This site asks a binder to satisfy three kinds of chemistry at once: helices that mix charged and nonpolar side chains, a loop carrying an arginine, and a strand whose backbone offers hydrogen bonds. It belongs to a Streptomyces protein, the outer membrane protein OmpA-like peptidoglycan-associated protein, and the binders ranked here are variants of a 125-residue nanobody. All structures and outcomes are predictions from a structural model, plausible but untested by experiment.

Target sequence: MTHELQAEVLFSRDSARLGGSARSRIASIAREIEQRAATRVRVAGFTDDLGSSTHGDVLSKQRADAVRDVLASELRPTAITVESRGFGERHPVASNATEAGRMKNRRVEISFT

Starting nanobody: EVQLVESGGGLVQPGGSLRLSCAASGFDFSFFAMSWVRQAPGKGLEWIGRINIEGGTDYNPSLKSLVTISRDNSKNTLYLQMNSLRAEDTATYYCAKKGYGDLFMFNTLDGLEYWGQGTTVTVSS

Computed backbone of the complex, before any changes:
């Protein structure tokens, strides 16, 4: 199961600081993880291709870590692993040639099994 | 830096009530579930309960009738209301928060890495 959350919904511009609308989204996903009795959760951060590759790697990791920390805090105690990783501009899901595509690529993915 | 400061402890008679507070700073309080834990003199840690970021609560079944956890995100404050206190409720009461990074979580105390200094409640006639 995978959820995609757009960076503009979750964070302030060029930041890993979570905004107010992120809270309910992350809480909802935590409830689904519990309802499905998942044992492994992975949070992956991604950027578009603008700016330096190094900045993207750092920002995507920081964003994934921010979401992962809130999610891990929200989950009830159980035998579960919660991990996060940044991928920078790798693995685009849309074209980086347009702003619409770049917006889709600026995302956090939450996967659980 | 994460800081948690408990207050409101003291001496109370059996059957009495007390409200404890936990002032939080150094993190975005409204984005984190918070826990209360206590430790009676000479005993191990006992989880009291938690409150999630939407206000939902989970309690230790043995304490559920005695306690209510609430939060005020505008004041960055966590609360523990305790009623019908007994001598066995004498303890140091801590608020706690899970740490950062990748976690493996198995029980109610796993991953609670940030703790306040505690506030002491003494229930004595």
């Amino acid at each position: 199961m995978t959820h995609e959350l757009q960076a503009e919904v979750l964070f302030s511009r060029d930041s890993a600081r979570l905004g107010g609308s992120a809270r309910s989204r992350i809480a909802s996903i935590a409830r689904e993880i519990e309802q499905r009795a998942a044992t492994r959760v992975r949070v992956a951060g991604f950027t578009d291709d603008l700016g330096s590759s190094t900045h993207g790697d750092v920002l995507s990791k920081q964003r994934a870590d921010a979401v992962r920390d809130v999610l891990a805090s929200e989950l009830r105690p159980t035998a579960i692993t919660v991990e996060s990783r940044g991928f920078g501009e790798r693995h685009p899901v849309a074209s980086n040639a347009t702003e619409a595509g770049r917006m889709k690529n600026r995302r956090v993915e939450i996967s659980f099994t | 830096e994460v800081q948690l400061v408990e207050s409101g402890g003291g001496l109370v008679q059996p059957g009495g009530s007390l409200r404890l507070s936990c002032a939080a700073s150094g993190f975005d309080f409204s984005f984190f579930a918070m826990s209360w834990v206590r430790q009676a003199p000479g005993k191990g840690l006992e989880w009291i309960g938690r409150i999630n970021i939407e206000g939902g609560t989970d309690y230790n079944p043995s304490l559920k009738s005695l306690v209510t956890i609430s939060r005020d995100n505008s004041k960055n404050t966590l609360y523990l209301q305790m009623n019908s206190l007994r001598a066995e409720d004498t303890a140091t009461y801590y608020c706690a928060k899970k740490g950062y990074g990748d976690l493996f979580m198995f029980n109610t105390l796993d991953g609670l890495e940030y703790w306040g200094q505690g506030t002491t409640v003494t229930v004595s006639s």

Numbering runs sequentially along each chain and follows no antibody scheme. Every replacement is in the binder, and each design is built on and compared with the reference, the best design so far.

## Design 1: A33H and F106I

In the starting nanobody, A33 of CDR1 makes a backbone hydrogen bond to target S73, and F106 of CDR3 rests on target A79. With both replaced, the predicted verdict on binding is much worse. No reliable pose emerges, so neither replacement can be singled out, although histidine may be too large for the alanine's place. Both are dropped.

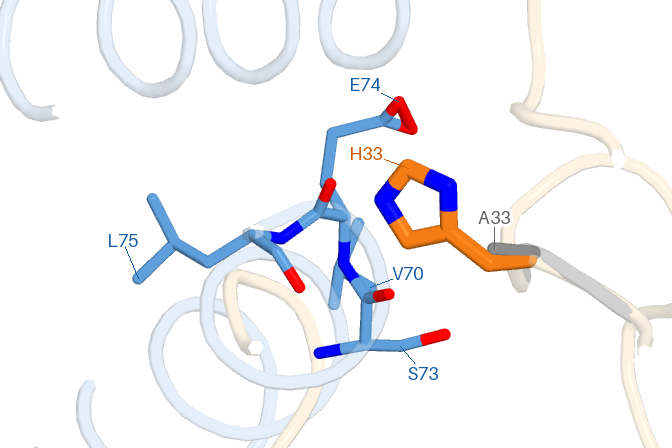
A33H, laid onto the reference pose near target V70, S73, E74 and L75, with the old side chain gray, the new one orange and target residues blue. In every panel, a dashed line is a polar contact in that particular model; the text goes by what most predictions agree on, which may be fewer bonds.

## Design 2: Y100I and T108S

Within CDR3, Y100 lies against target D69 and T108 against target P77. For predicted binding, this pair is strongly detrimental and is discarded. The binder cannot be placed with confidence. Losing the aromatic ring, the threonine methyl or both may remove useful packing.

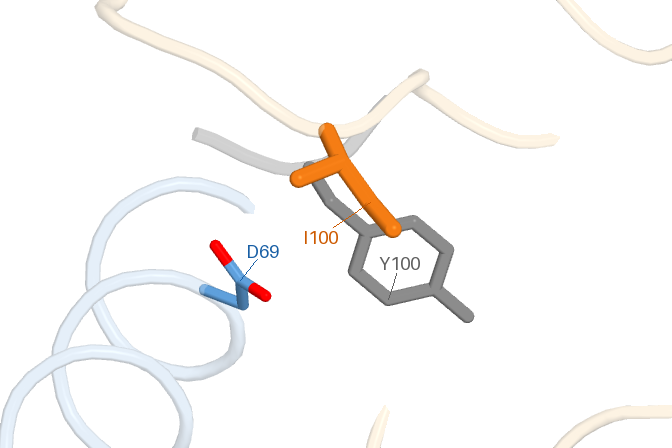
Y100I beside target D69.

## Design 3: F104L

The ring of F104 in CDR3 contacts I80 on the target strand. What F104L produces in the model is tighter binding, and this design becomes the reference. Leucine only grazes target I80 and T81, and binder G101 loses its backbone hydrogen bond to target R68. The contacts do not explain the gain, but the ring appears dispensable.

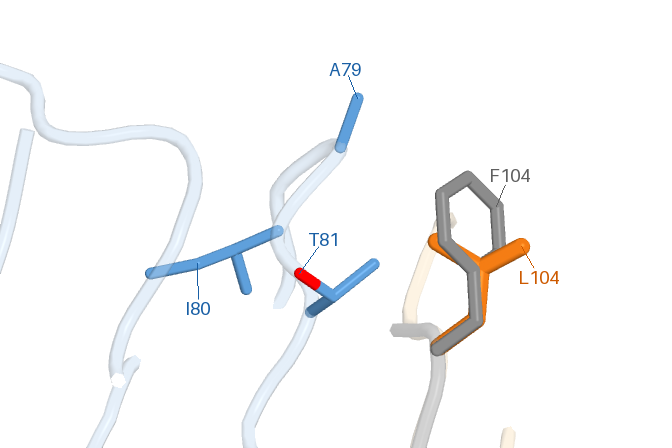
F104L next to target A79, I80 and T81.

## Design 4: K98Y and M105G

In CDR3, K98 hydrogen-bonds to the backbone of target A72 and L75, while M105 pairs its backbone with that of target A79 and I80. Together, the replacements seem highly unfavorable to modelled binding, and neither is kept. There is no dependable pose to inspect. Tyrosine lacks lysine's ammonium group and glycine could loosen the loop, so either might contribute.

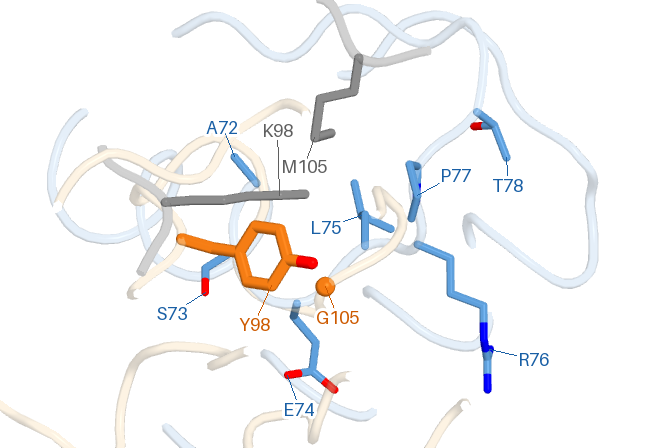
M105G and K98Y, laid onto the reference pose along target residues A72 to T78.

## Design 5: N52K and D102H

N52 of CDR2 touches target E74. D102 of CDR3 forms a salt bridge with target R68, leans on E83 and hydrogen-bonds to the S84 backbone. The computed verdict is improved binding, and both replacements enter the reference.

K52 still touches target E74, while H102 stays against E83 and bonds to the V82 backbone, without the salt bridge. Elsewhere, binder R50 gains a bond to the target L75 backbone, binder E54 meets target S24, and binder D58 loses its packing against target R76. A more positive binder may suit the acidic E74 and E83, but the two contributions cannot be separated.

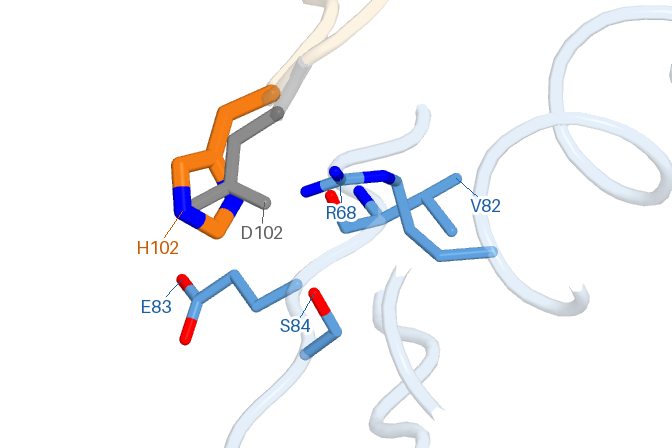
D102H among target R68, V82, E83 and S84.

## Design 6: H102D and T108D

H102, which contacts target V82 and E83, returns to aspartate, and T108, which sits on target P77, also becomes aspartate. For binding to the target, the pair is predicted to be beneficial. The reference now carries N52K, F104L and T108D.

D102 recovers its links to target R68 and S84, and binder G101 again bonds to R68. D108 forms a salt bridge with target R76, against which binder R50 and framework residue W47 now also pack. Pairing each carboxylate with an arginine probably outweighs a few contacts lost elsewhere, although neither replacement is tested alone.

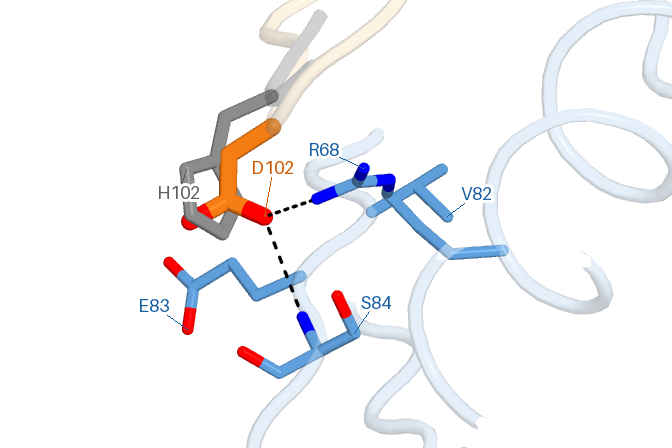
H102D with target R68, V82, E83 and S84.

## Design 7: M105Y

Besides pairing with the target strand, M105 nestles among target A72, P77 and I80. M105Y yields weaker predicted binding and is set aside. Tyrosine keeps the P77 contact and the backbone bond to target A79, but loses A72 and I80. A rigid ring probably fits this nonpolar patch less well than a flexible methionine.

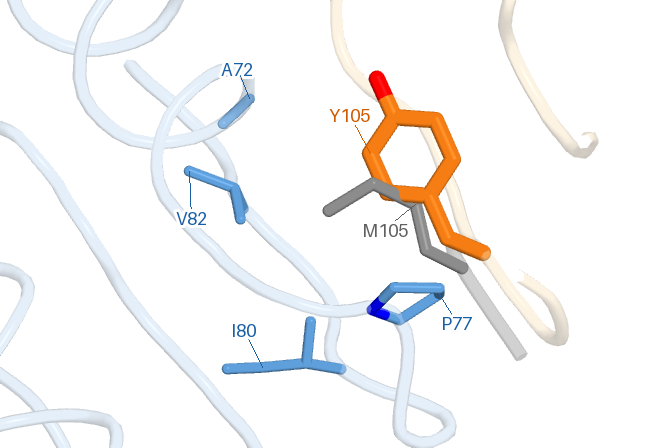
M105Y near target A72, P77, I80 and V82.

## Design 8: I53M

I53 of CDR2 lies against the target's helical residues R23, A27 and E74, and its backbone bonds to E74. Placed in the reference, I53M seems inconsequential for predicted binding, so isoleucine stays. Methionine keeps those contacts, reaches target I26 and V70, and adds a backbone bond to R23. Either nonpolar side chain appears adequate, and the extra contacts bring no evident advantage.

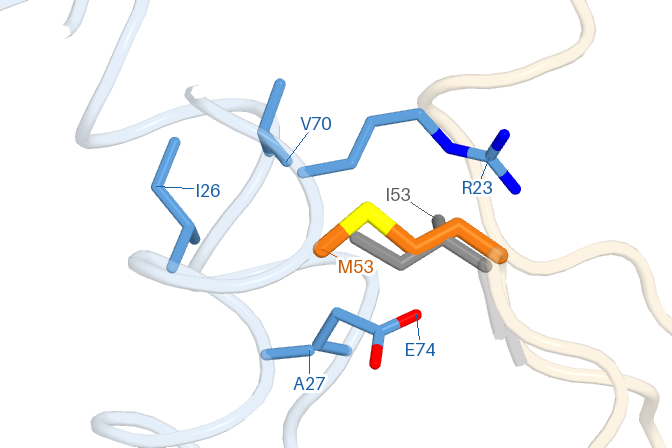
I53M among target R23, I26, A27, V70 and E74.

## Design 9: L104H

L104 makes only glancing contact with target I80 and T81. The model's verdict on L104H is that binding holds steady, and leucine is retained. Histidine packs against T81 and hydrogen-bonds to it. That bond may do little more than repay the cost of taking polar groups out of water.

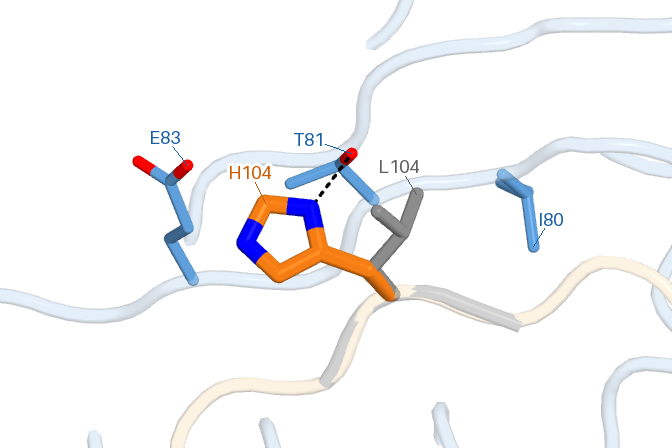
L104H beside target I80, T81 and E83.

## Design 10: I53D and L104M

I53 rests on target R23, A27 and E74, whereas L104 only brushes the strand. This combination is expected to be severely detrimental to binding and is not carried forward. No trustworthy pose is obtained. Aspartate would put a negative charge near target E74 in place of nonpolar packing, a plausible cause, though L104M may share responsibility.

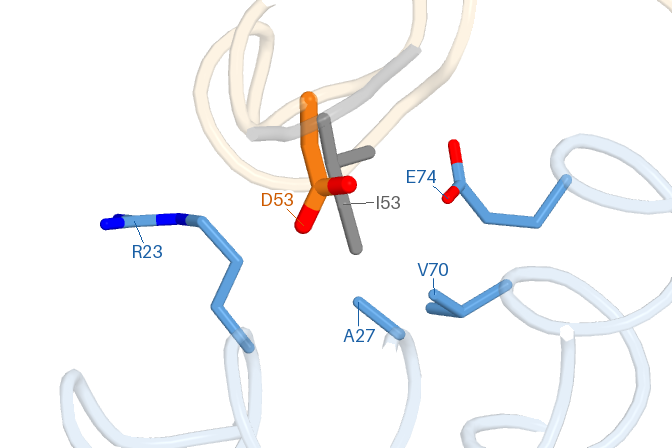
I53D, laid onto the reference pose near target R23, A27, V70 and E74.

## Design 11: K98Y and D102G

K98 bonds to the target backbone at A72 and L75, and D102 engages target R68, E83 and S84. Replacing both produces far weaker computed binding, and the reference stands. Y98 lies against target R76 without the lysine's hydrogen bonds, and G102 makes only faint contact. Binder R50 also loses its bonds to target E34 and S73. Removing polar anchors from separate parts of CDR3 probably accounts for the drop.

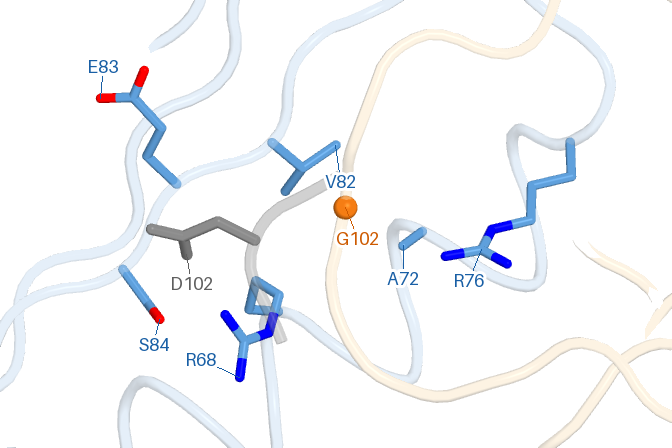
D102G with target R68, A72, R76, V82, E83 and S84.

## Design 12: D102S

Here D102, the partner of target R68, E83 and S84, is replaced alone. Serine appears unfavorable to modelled binding and is not adopted. It keeps the E83 contact but loses the salt bridge and the S84 hydrogen bond, which suggests that these polar links matter. Histidine also lacks them in design 5, but it bonds to target V82 and arrives together with N52K.

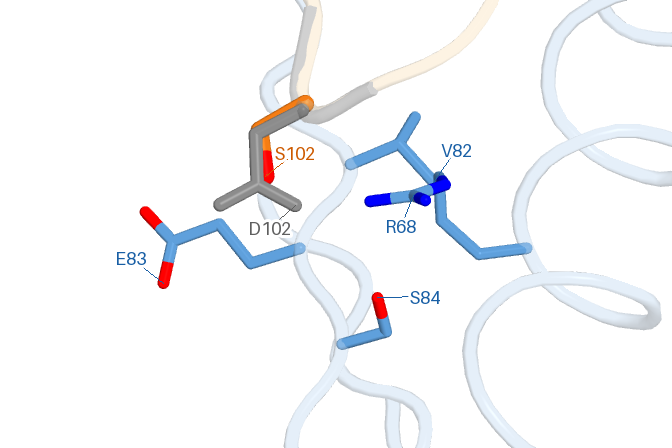
D102S near target R68, V82, E83 and S84.

## Design 13: F32V and N107Q

F32 of CDR1 contacts target D69, and N107 of CDR3 hardly reaches target P77. The predicted verdict is essentially unchanged binding, and neither replacement is kept. V32 leaves D69 and skims target S73, while Q107 remains marginal. Binder K52 gains a salt bridge with target E34, perhaps offsetting the hydrogen bonds lost by binder S30 and G101.

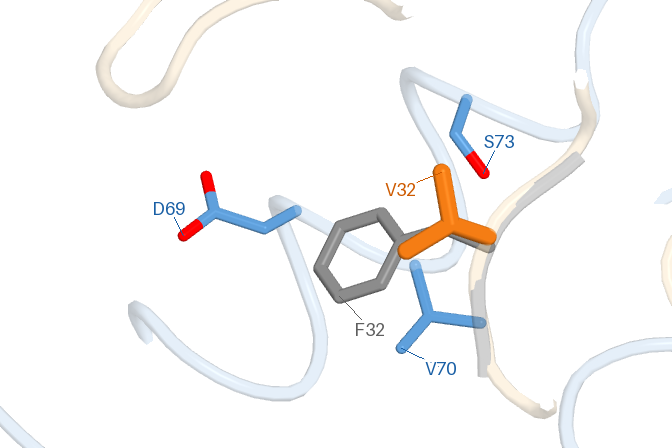
F32V beside target D69, V70 and S73.

## Design 14: I53R and Y100K

I53 sits against target R23, A27 and E74, and Y100 against target D69. In the model, these replacements are very detrimental to binding, and both are rejected. The binder's position is too uncertain to assign contacts. Arginine may be crowded or repelled near target R23, and loss of the tyrosine ring may also matter, as in design 2.

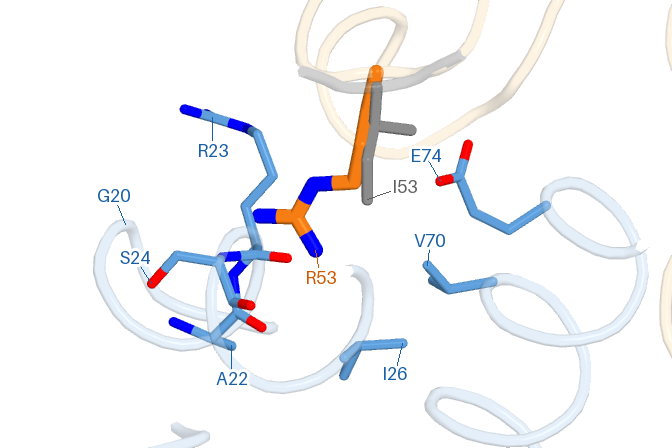
I53R, laid onto the reference pose among target residues including R23, I26, V70 and E74.

## Design 15: R50W

R50 of CDR2 forms a salt bridge with target E34, bonds to the backbone of S73 and E74, and lies against R76. R50W results in much weaker predicted binding, so arginine remains. Tryptophan packs along target E74, L75 and R76 but makes none of the polar bonds. Aromatic bulk is apparently a poor substitute for arginine's charge and hydrogen-bond donors.

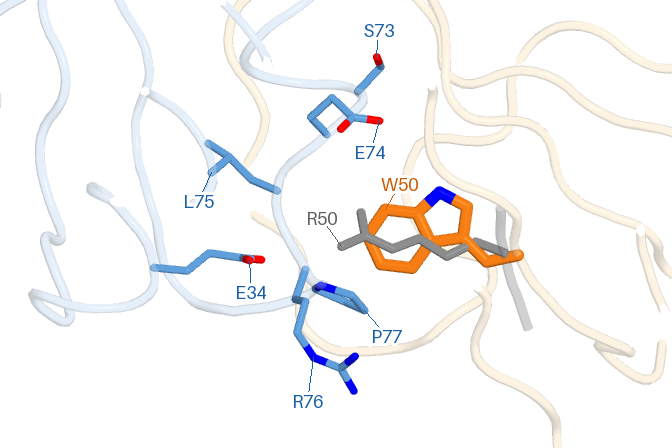
R50W with target E34 and residues S73 to P77.

## Design 16: K98M

K98 donates hydrogen bonds to the backbone of target A72 and L75, where a helix gives way to a loop. K98M seems unfavorable to computed binding and is dropped. Methionine touches target S73 but cannot make those bonds, and binder D58 loses its salt bridge with target R76. Since the side chains are similar in size, the ammonium group is probably what matters.

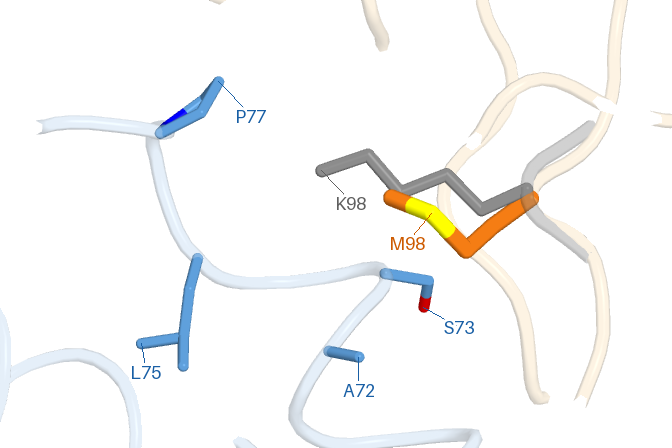
K98M near target A72, S73, L75 and P77.

## Design 17: F31L and F106T

F31 of CDR1 fits among target L18, A22, R23 and V70, and F106 covers target A79. For predicted binding, the pair is about neutral, and the reference is unchanged. L31 keeps only L18 and R23, while T106 scarcely meets target P77 and A79. Neither ring appears essential, although new hydrogen bonds from binder R50 and I53 may mask a loss.

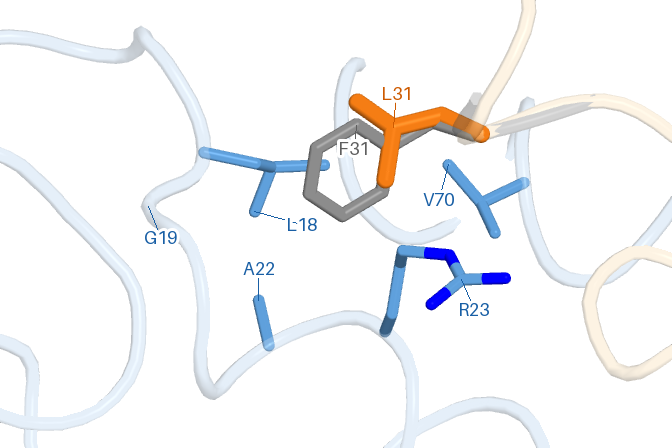
F31L among target L18, G19, A22, R23 and V70.

## What the target favors

Design 6 is the best overall. It differs from the start by N52K, F104L and T108D, ranks far above it in predicted binding, and has a confidently modelled interface.

Final nanobody: EVQLVESGGGLVQPGGSLRLSCAASGFDFSFFAMSWVRQAPGKGLEWIGRIKIEGGTDYNPSLKSLVTISRDNSKNTLYLQMNSLRAEDTATYYCAKKGYGDLLMFNDLDGLEYWGQGTTVTVSS

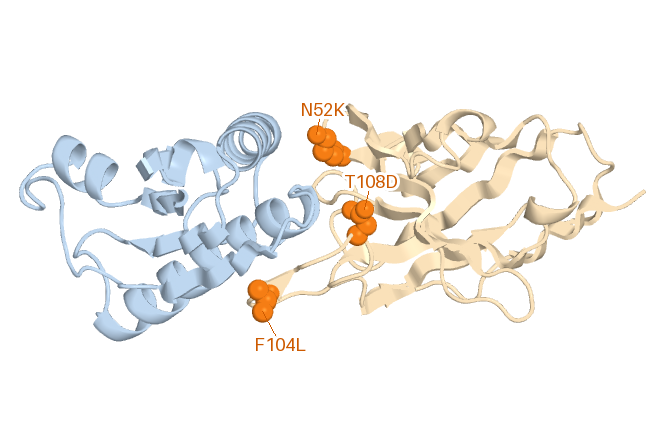
The whole final complex, with the target pale blue, the binder pale orange and the side chains that differ from the start as orange spheres.

The predictions favor charged side chains with well-matched partners. Binder R50 and K98 supply hydrogen-bond donors to the target backbone between A72 and L75, and R50 also pairs with target E34. Aspartates at binder positions 102 and 108 complement target R68 and R76, although the evidence for D108, like that for K52, comes only from paired replacements.

Nonpolar side chains complete the fit: isoleucine or methionine at binder position 53 against the helices, and methionine at 105, where CDR3 pairs with the target strand. At 104, leucine is preferred to phenylalanine, and histidine does about as well as leucine. Binder positions 31, 32, 106 and 107 tolerate some change.

The predictions argue against removing the charge at binder positions 50, 98 or 102 without compensation, and against tyrosine at 105. A charge at 53, histidine at 33, glycine at 105 and loss of Y100 also warrant caution, though each is seen only alongside another replacement.